A binder to this site on bis(5'-nucleosyl)-tetraphosphatase (symmetrical), from Eubacteriales, faced a mixed chemical problem. The largely helical surface set aspartates and lysines among aromatic and aliphatic side chains, so covering its greasy parts risked burying charged groups without a partner. Structures were modelled, and whether a substitution strengthened, weakened or maintained binding was decided by computation rather than measurement.

Target sequence: MTRDKMITRLKGKISATRLTHSFGVEYTAACLAMVHGEDVEKARIAGLLHDCAKGLPTKTKLEKARKHGLPVSKYEEKNPDMLHAKLGAYYARYKYDVVDQVILDAITYHTTGRPNMTLMDKIIFVADYIEPNRKMLPEMEEIRKEAFTDLDACVIHILKNTLDYLNRTTAEMDYMTQKTYDFYVVHNMEL

Starting nanobody: QVQLVESGGGLVQPGGSLRLSCVDSRSISRYWLMNWYRQAPGKERELVAALARTGVTGYADSVKGRFTISRDNAKNTVYLQMRDLKPEDTAVYYCNLKASIYDTNPPWGQGTQVTVSS

Modelled complex:
């Protein structure tokens, strides 16, 4: 599917603000791919489509995830908007003709990460957080510099800040985000 | 004061197996990160295995595939299963249990001696 056809379909599925964010992620991911040695066009496609299911109503996300046989965690049942990543990968495959599993996995895990992320997973995870249209979050200047100089340090920094935020604002732990963080801590331990 | 007791060490022949235990008088379910270290004579203490509360594990390259870290919350015990032991595995083994990402100085136990000799 051509980029123009993808954009035309996205315009019918997500808000103008979400589409602007999707363009930000597309080109931020492309720049990260150039620096870190990943396929630039695949990074663009993953970034462009990462939120393609975000426009669905909250209840509809849960209904569609179950209808399509996608696994739904306990956390996702209570927070169905998190399912946009899994649904996004499903629709990228079946509505946007994306067959590359590297792209589909990066979309699936762009919100939480996963243990032992691929380079594409890391690029999309980071690009979603840092793209230029984002509101300023704590330590964003440092995080944006890390994204282009030490991608793993950047991933760890984002995960720590995300978990710090979730721990202050909810009693329930996002198990996958915690599992992603634990992986990178355990594999980057220094005394 | 925290009381960590390592046990299960001993003298074993090369190729042998041992299972080390680390028992805490308190619940181990409180710990975020559960570690095994070792220190050979004249060497610095080194990390050999780690287990996060989420189940994520990590191993030093020198022990990968031979050592398995695990836990039993009901028995308040962290284990290190050691297989295919080699003379270079000879060391005092210590467990070190970290309560949170903010716990920068978790206490050490006395350790348990493992000696691999023919």
């Amino acid at each position: 599917m051509t980029r123009d056809k993808m954009i035309t379909r996205l315009k019918g599925k997500i808000s103008a603000t979400r589409l602007t964010h999707s363009f930000g992620v597309e080109y931020t991911a492309a720049c990260l791919a150039m620096v870190h040695g990943e396929d630039v066009e695949k990074a663009r496609i993953a970034g462009l489509l990462h939120d393609c299911a975000k426009g669905l109503p909250t209840k509809t996300k849960l209904e569609k995830a179950r209808k399509h046989g996608l696994p739904v965690s306990k956390y996702e049942e209570k927070n169905p908007d998190m399912l946009h990543a899994k649904l996004g990968a499903y629709y990228a495959r079946y509505k946007y003709d994306v067959v590359d599993q590297v792209i589909l996995d990066a979309i699936t895990y762009h919100t939480t990460g996963r243990p032992n992320m691929t380079l594409m997973d890391k690029i999309i995870f980071v690009a979603d957080y840092i793209e230029p249209n984002r509101k300023m979050l704590p330590e964003m200047e440092e995080i944006r510099k890390e994204a282009f100089t030490d991608l793993d340090a950047c991933v760890i920094h984002i995960l720590k800040n995300t978990l710090d935020y979730l721990n202050r604002t909810t009693a329930e732990m996002d198990y996958m985000t915690q599992k992603t963080y634990d992986f990178y801590v355990v594999h980057n331990m220094e005394l | 004061q925290v009381q960590l007791v390592e046990s299960g060490g001993g003298l074993v022949q090369p190729g042998g197996s041992l299972r080390l235990s680390c028992v805490d008088s308190r619940s181990i379910s409180r710990y975020w990160l559960m570690n095994w270290y070792r220190q050979a004579p004249g060497k610095e203490r080194e990390l050999v295995a780690a287990l996060a509360r989420t189940g994520v594990t990590g191993y030093a390259d020198s022990v990968k595939g031979r050592f398995t870290i695990s836990r039993d919350n009901a028995k308040n015990t962290v284990y290190l299963q050691m297989r295919d032991l080699k003379p270079e595995d000879t060391a005092v083994y210590y467990c070190n249990l970290k309560a949170s990402i903010y716990d920068t100085n978790p206490p050490w136990g006395q350790g348990t001696q493992v000696t691999v000799s023919s």

Residues were numbered sequentially along each chain, with no antibody numbering scheme. In the starting model, the binder's CDR2 lay along the target stretch from Tyr175 to Val186, CDR1 met Tyr181, Asp182, Val185 and Met189, and CDR3 reached Tyr181 and Asp164. Each variant was made from, and compared with, the best design up to that point, called the current lead.

The binder with A52T was predicted to be a stronger hit than the starting design, and became the current lead. In CDR2, Ala52 had only rested against the target's Asp182, whereas threonine kept that contact and added a hydrogen bond. A small hydroxyl-bearing side chain plausibly suited a carboxylate that the binder partly covered.

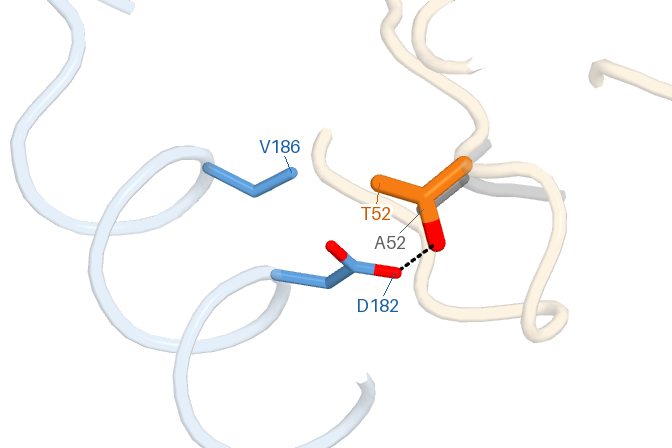
A52T beside target Asp182 and Val186, with the old side chain in gray, the new one in orange and target residues in blue. These views use one predicted model apiece and draw its polar contacts as dashes; the text follows the consensus of the predictions, so the two can differ.

For T52V, the model expected binding to fall steeply. Thr52 had hydrogen-bonded to the target's Asp182, and the valine variant could not be placed reliably on the target. Valine has nearly the shape of threonine, with a methyl in place of the hydroxyl, so the likely fault was extra nonpolar bulk beside a charge. Threonine stayed.

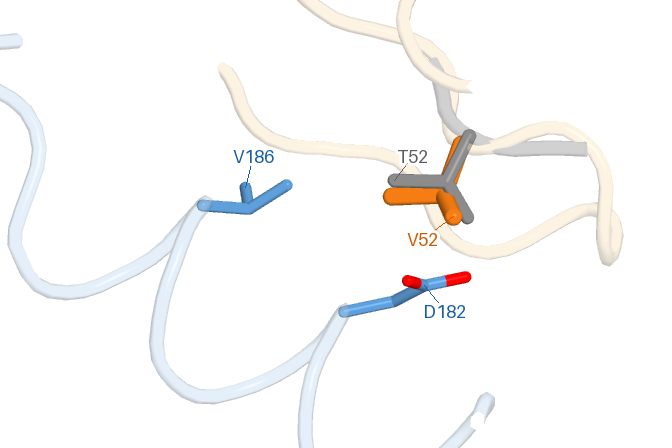
T52V laid onto the earlier design's pose, with target Asp182 and Val186.

W32M pushed predicted binding sharply downward and was dropped. Trp32 in CDR1 had lain against the target's Tyr181, Asp182 and Val185 while hydrogen-bonding to Asp182, and with methionine no dependable complex emerged. The indole offers both a broad flat face and an NH donor, and a flexible thioether probably could replace neither.

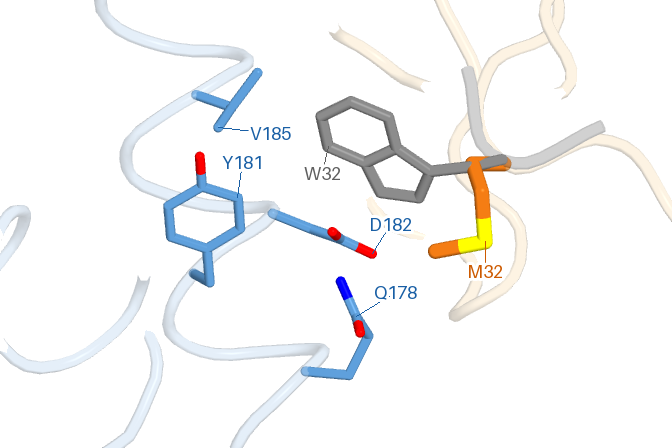
W32M with target Gln178, Tyr181, Asp182 and Val185.

I101P was likely neutral for binding, relative to the current lead, and was not adopted here. Proline at this CDR3 position leaned on the target's Tyr181, as isoleucine had. Elsewhere, the binder's Tyr102 picked up contact with Lys160, while its Trp32 stopped packing against Asp182. Either nonpolar side chain seemed adequate beside the tyrosine ring.

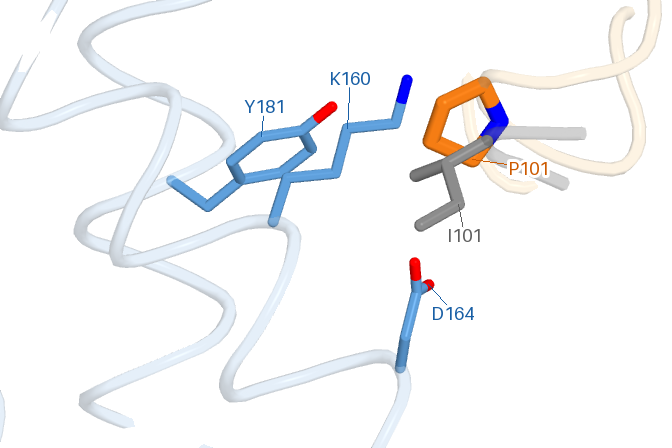
I101P with target Lys160, Asp164 and Tyr181.

With I101V, the binder was expected to bind about as tightly, so isoleucine remained. The shorter valine only grazed the target's Tyr181 and Lys160, but the binder's neighboring Tyr102 gained packing and a hydrogen bond with Lys160. The loss and the gain may have offset each other.

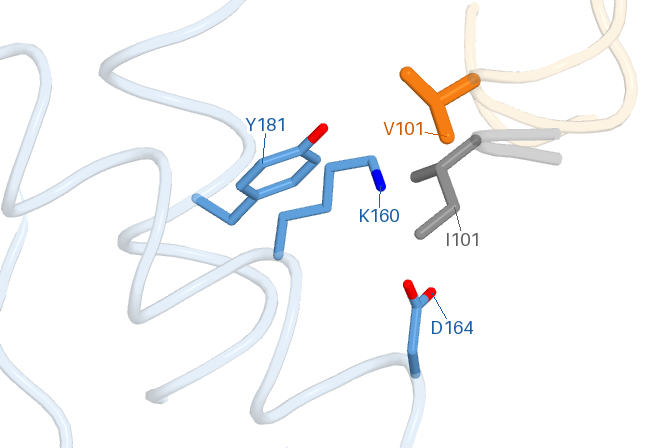
I101V with target Lys160, Asp164 and Tyr181.

Under Y102H, modelled binding was better, and this variant became the current lead. Tyr102 in CDR3 had packed against the target's Asp164 and hydrogen-bonded to it, while histidine made only slight contact with Asp164 and Lys160. An imidazole can be a reasonable neighbor for a carboxylate, but these thinner contacts did not explain the gain.

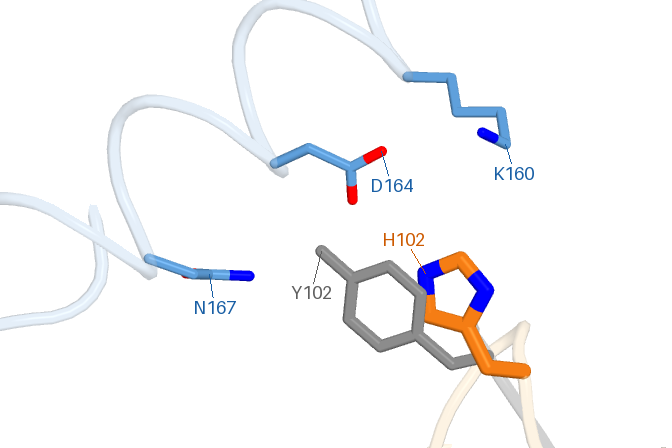
Y102H with target Lys160, Asp164 and Asn167.

The binder with T54R was predicted to be a far weaker hit and was discarded. Thr54 in CDR2 had nestled among the target's Tyr175, Gln178 and Lys179, with a backbone hydrogen bond to Tyr175 and another hydrogen bond to Asp182. Arginine left the complex without a convincing arrangement. Although it can pair with aspartate, it was probably too long for this niche, and its charge may have sat poorly near Lys179.

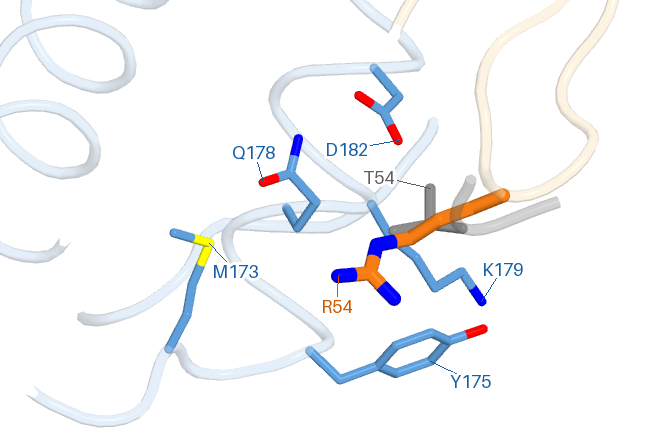
T54R with target Met173, Tyr175, Gln178, Lys179 and Asp182.

For N35M+I101P, the model expected binding to rise, and both substitutions were carried forward. In CDR1, Met35 only brushed the target's Met189, as Asn35 had. In CDR3, Pro101 kept isoleucine's contact with Tyr181 but lost the one with Lys160. Since I101P alone had been neutral, a more hydrophobic residue near Met189 was a tempting explanation. However, that earlier variant had carried Tyr102, and N35M was never tried alone, so the credit could not be assigned.

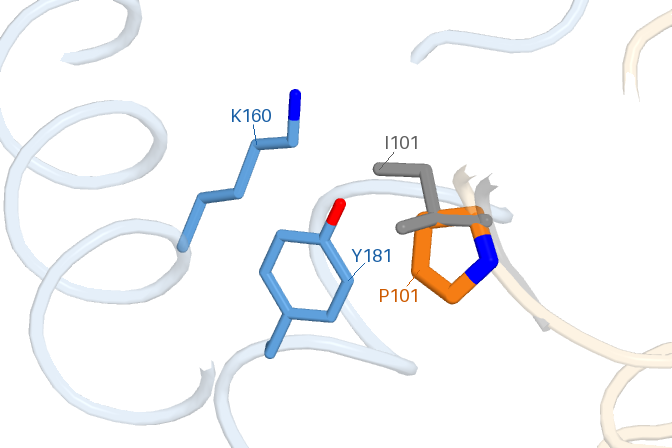
I101P, one of the paired substitutions, with target Lys160 and Tyr181.

H102Y left predicted binding essentially where it was, and histidine was retained. In the current lead, His102 now hydrogen-bonded to the target's Asp164. Tyrosine made that bond too and added packing against Lys160 and Asp164, without evident benefit. Histidine's earlier advantage therefore appeared to be modest or dependent on the surrounding sequence.

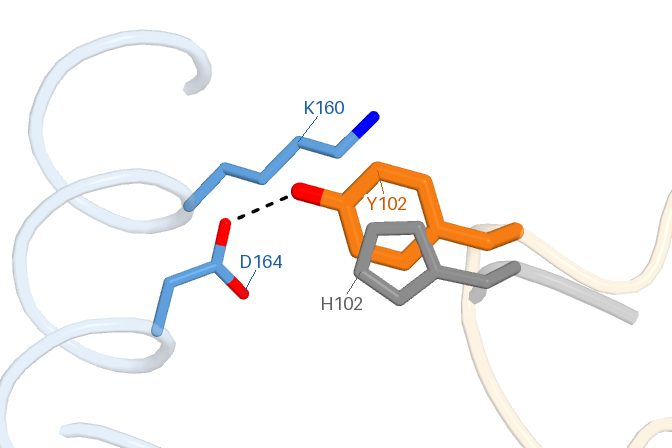
H102Y with target Lys160 and Asp164.

Y59F was likely neither helpful nor harmful to binding and was not kept. Both rings at this CDR2 position merely skimmed the target's Leu191, although the binder's His102 gained packing against Asp164 in the variant. The tyrosine hydroxyl apparently contributed little at this edge of the interface.

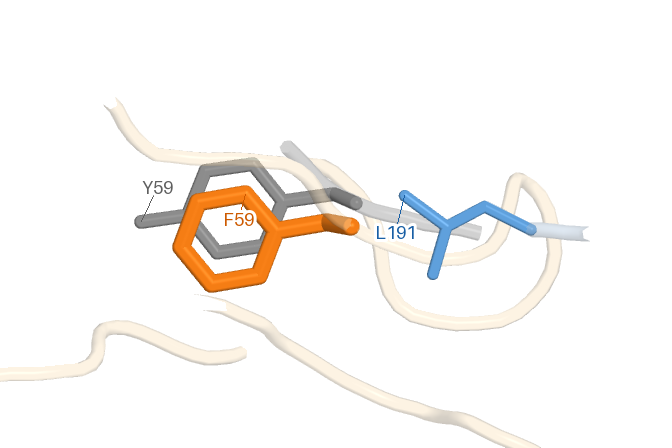
Y59F with target Leu191.

With R53I, the binder was expected to bind more tightly, and it took over as the current lead. Arg53 in CDR2 had lightly touched the target's Met173, Gln178 and Asp182, forming no salt bridge, and isoleucine kept only the faint contacts with the latter two. No new interaction accounted for the improvement. Replacing a long, flexible, charged side chain with a compact one may have steadied the loop between the binder's Thr52 and Thr54.

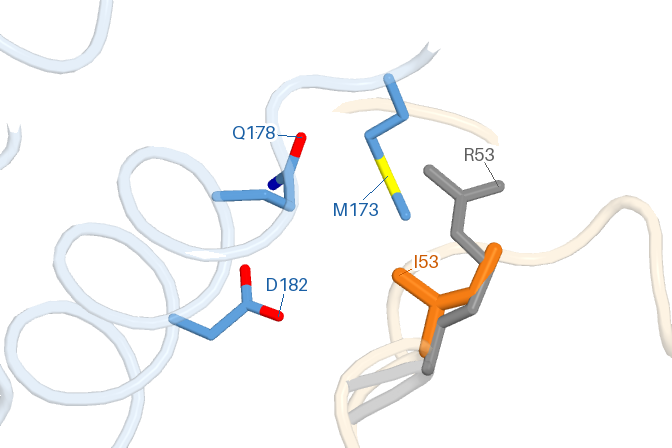
R53I with target Met173, Gln178 and Asp182.

Under I53H+P101A, modelled binding was worse, and neither substitution was kept. His53 pressed against the target's Met173 and Gln178, where isoleucine had only grazed Gln178 and Asp182. Ala101 still met Tyr181, as proline had. More contact at position 53 thus did not ensure a better prediction, though the cost could have come from the imidazole, from a more flexible CDR3 or from both.

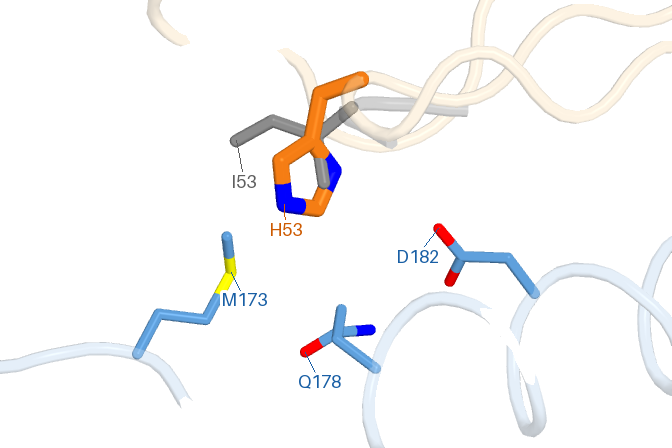
I53H, one of the paired substitutions, with target Met173, Gln178 and Asp182.

The binder with T52P was predicted to be a much weaker hit, so the current lead stood. Thr52 had both touched and hydrogen-bonded to the target's Asp182, and the proline variant yielded no trustworthy binding geometry. Proline has neither a hydroxyl nor a backbone NH, and its ring may also have distorted CDR2.

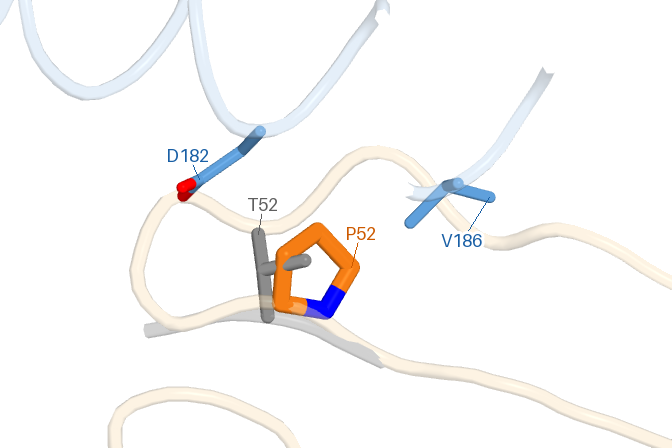
T52P laid onto the earlier design's pose, with target Asp182 and Val186.

For T52K, the model expected a large drop in binding, and threonine again stayed. In place of the short hydrogen bond from Thr52 to the target's Asp182, lysine gave a complex too uncertain to interpret. Opposite charge was not enough, presumably because the side chain was too long. Taken together, the variants suggested that this position had room for little more than alanine unless the addition was a well-placed hydroxyl.

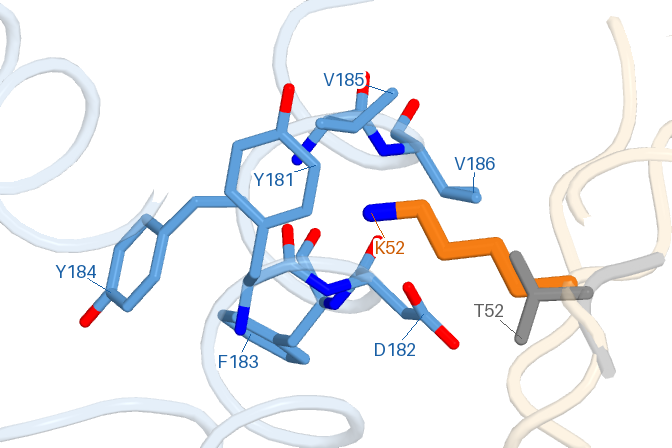
T52K laid onto the earlier design's pose, with target Tyr181, Asp182, Phe183, Tyr184, Val185 and Val186.

G58F drove predicted binding far downward and was rejected. Gly58 in CDR2 had sat just within reach of the target's Val186 and Leu191. Phenylalanine packed against Val186, but the binder's Val56 lost its own contact with that residue. The ring seemed to displace existing packing, and glycine may have been what allowed the close approach.

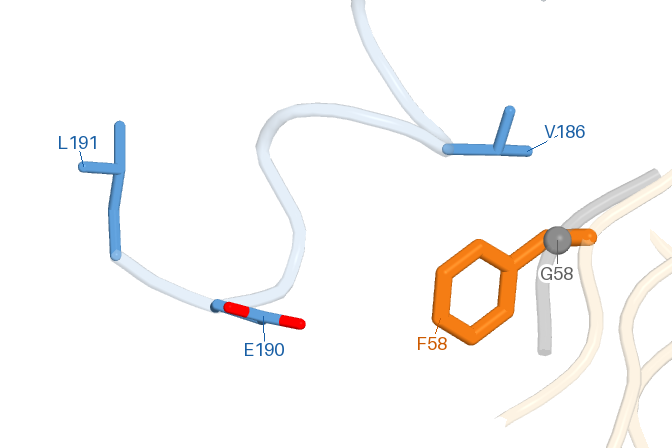
G58F with target Val186, Glu190 and Leu191.

I53F was likely very detrimental to binding, relative to the current lead, and isoleucine was retained. Ile53 had made only glancing contact with the target's Gln178 and Asp182, yet with phenylalanine the model found no credible way to seat the binder. A rigid ring may have crowded the target or reshaped CDR2, which would also fit the decline seen in the paired variant containing His53.

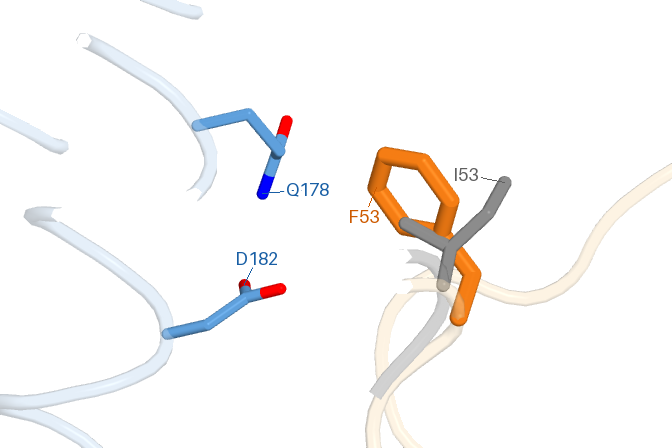
I53F with target Gln178 and Asp182.

The best design overall carried N35M+A52T+R53I+I101P+Y102H. It was predicted to bind far better than the starting nanobody, and its interface was modelled with confidence.

Final design: QVQLVESGGGLVQPGGSLRLSCVDSRSISRYWLMMWYRQAPGKERELVAALTITGVTGYADSVKGRFTISRDNAKNTVYLQMRDLKPEDTAVYYCNLKASPHDTNPPWGQGTQVTVSS

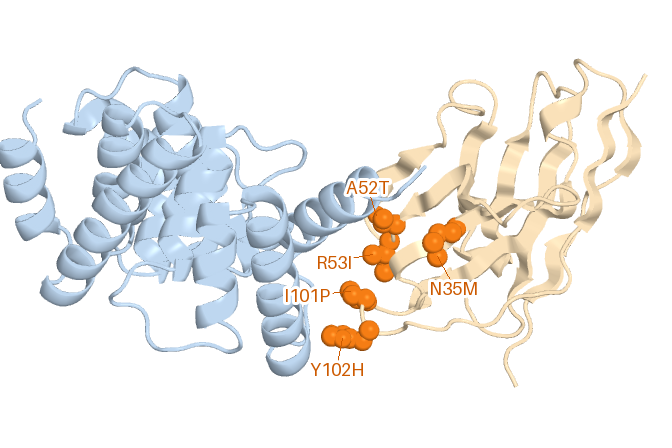
The final complex, with the target in pale blue, the binder in pale orange and side chains that differ from the start as orange spheres.

The predictions favored a binder organized around the target's Asp182, with neutral hydrogen-bond donors supplied by Trp32, Thr52 and Thr54. The tryptophan also covered Tyr181 and Val185, and Thr54 also held Tyr175 through a backbone hydrogen bond. Nonpolar side chains completed the modelled interface: the binder's Val56 against Lys179, Asp182, Phe183 and Val186, its Met35, Leu47 and Ala50 against Met189, and its Leu47 and Ala60 against Leu191. Of these, only position 35 was varied, and never alone.

The periphery was more forgiving in the predictions, which accepted proline, isoleucine or valine at binder position 101 near Tyr181, histidine or tyrosine at 102 facing Asp164, and tyrosine or phenylalanine at 59. They favored compact isoleucine at 53 and keeping glycine at 58. They argued against losing the indole at 32, placing valine or proline at 52, reaching for Asp182 with long cationic side chains from 52 or 54, and forcing a bulky aromatic ring into 53 or 58.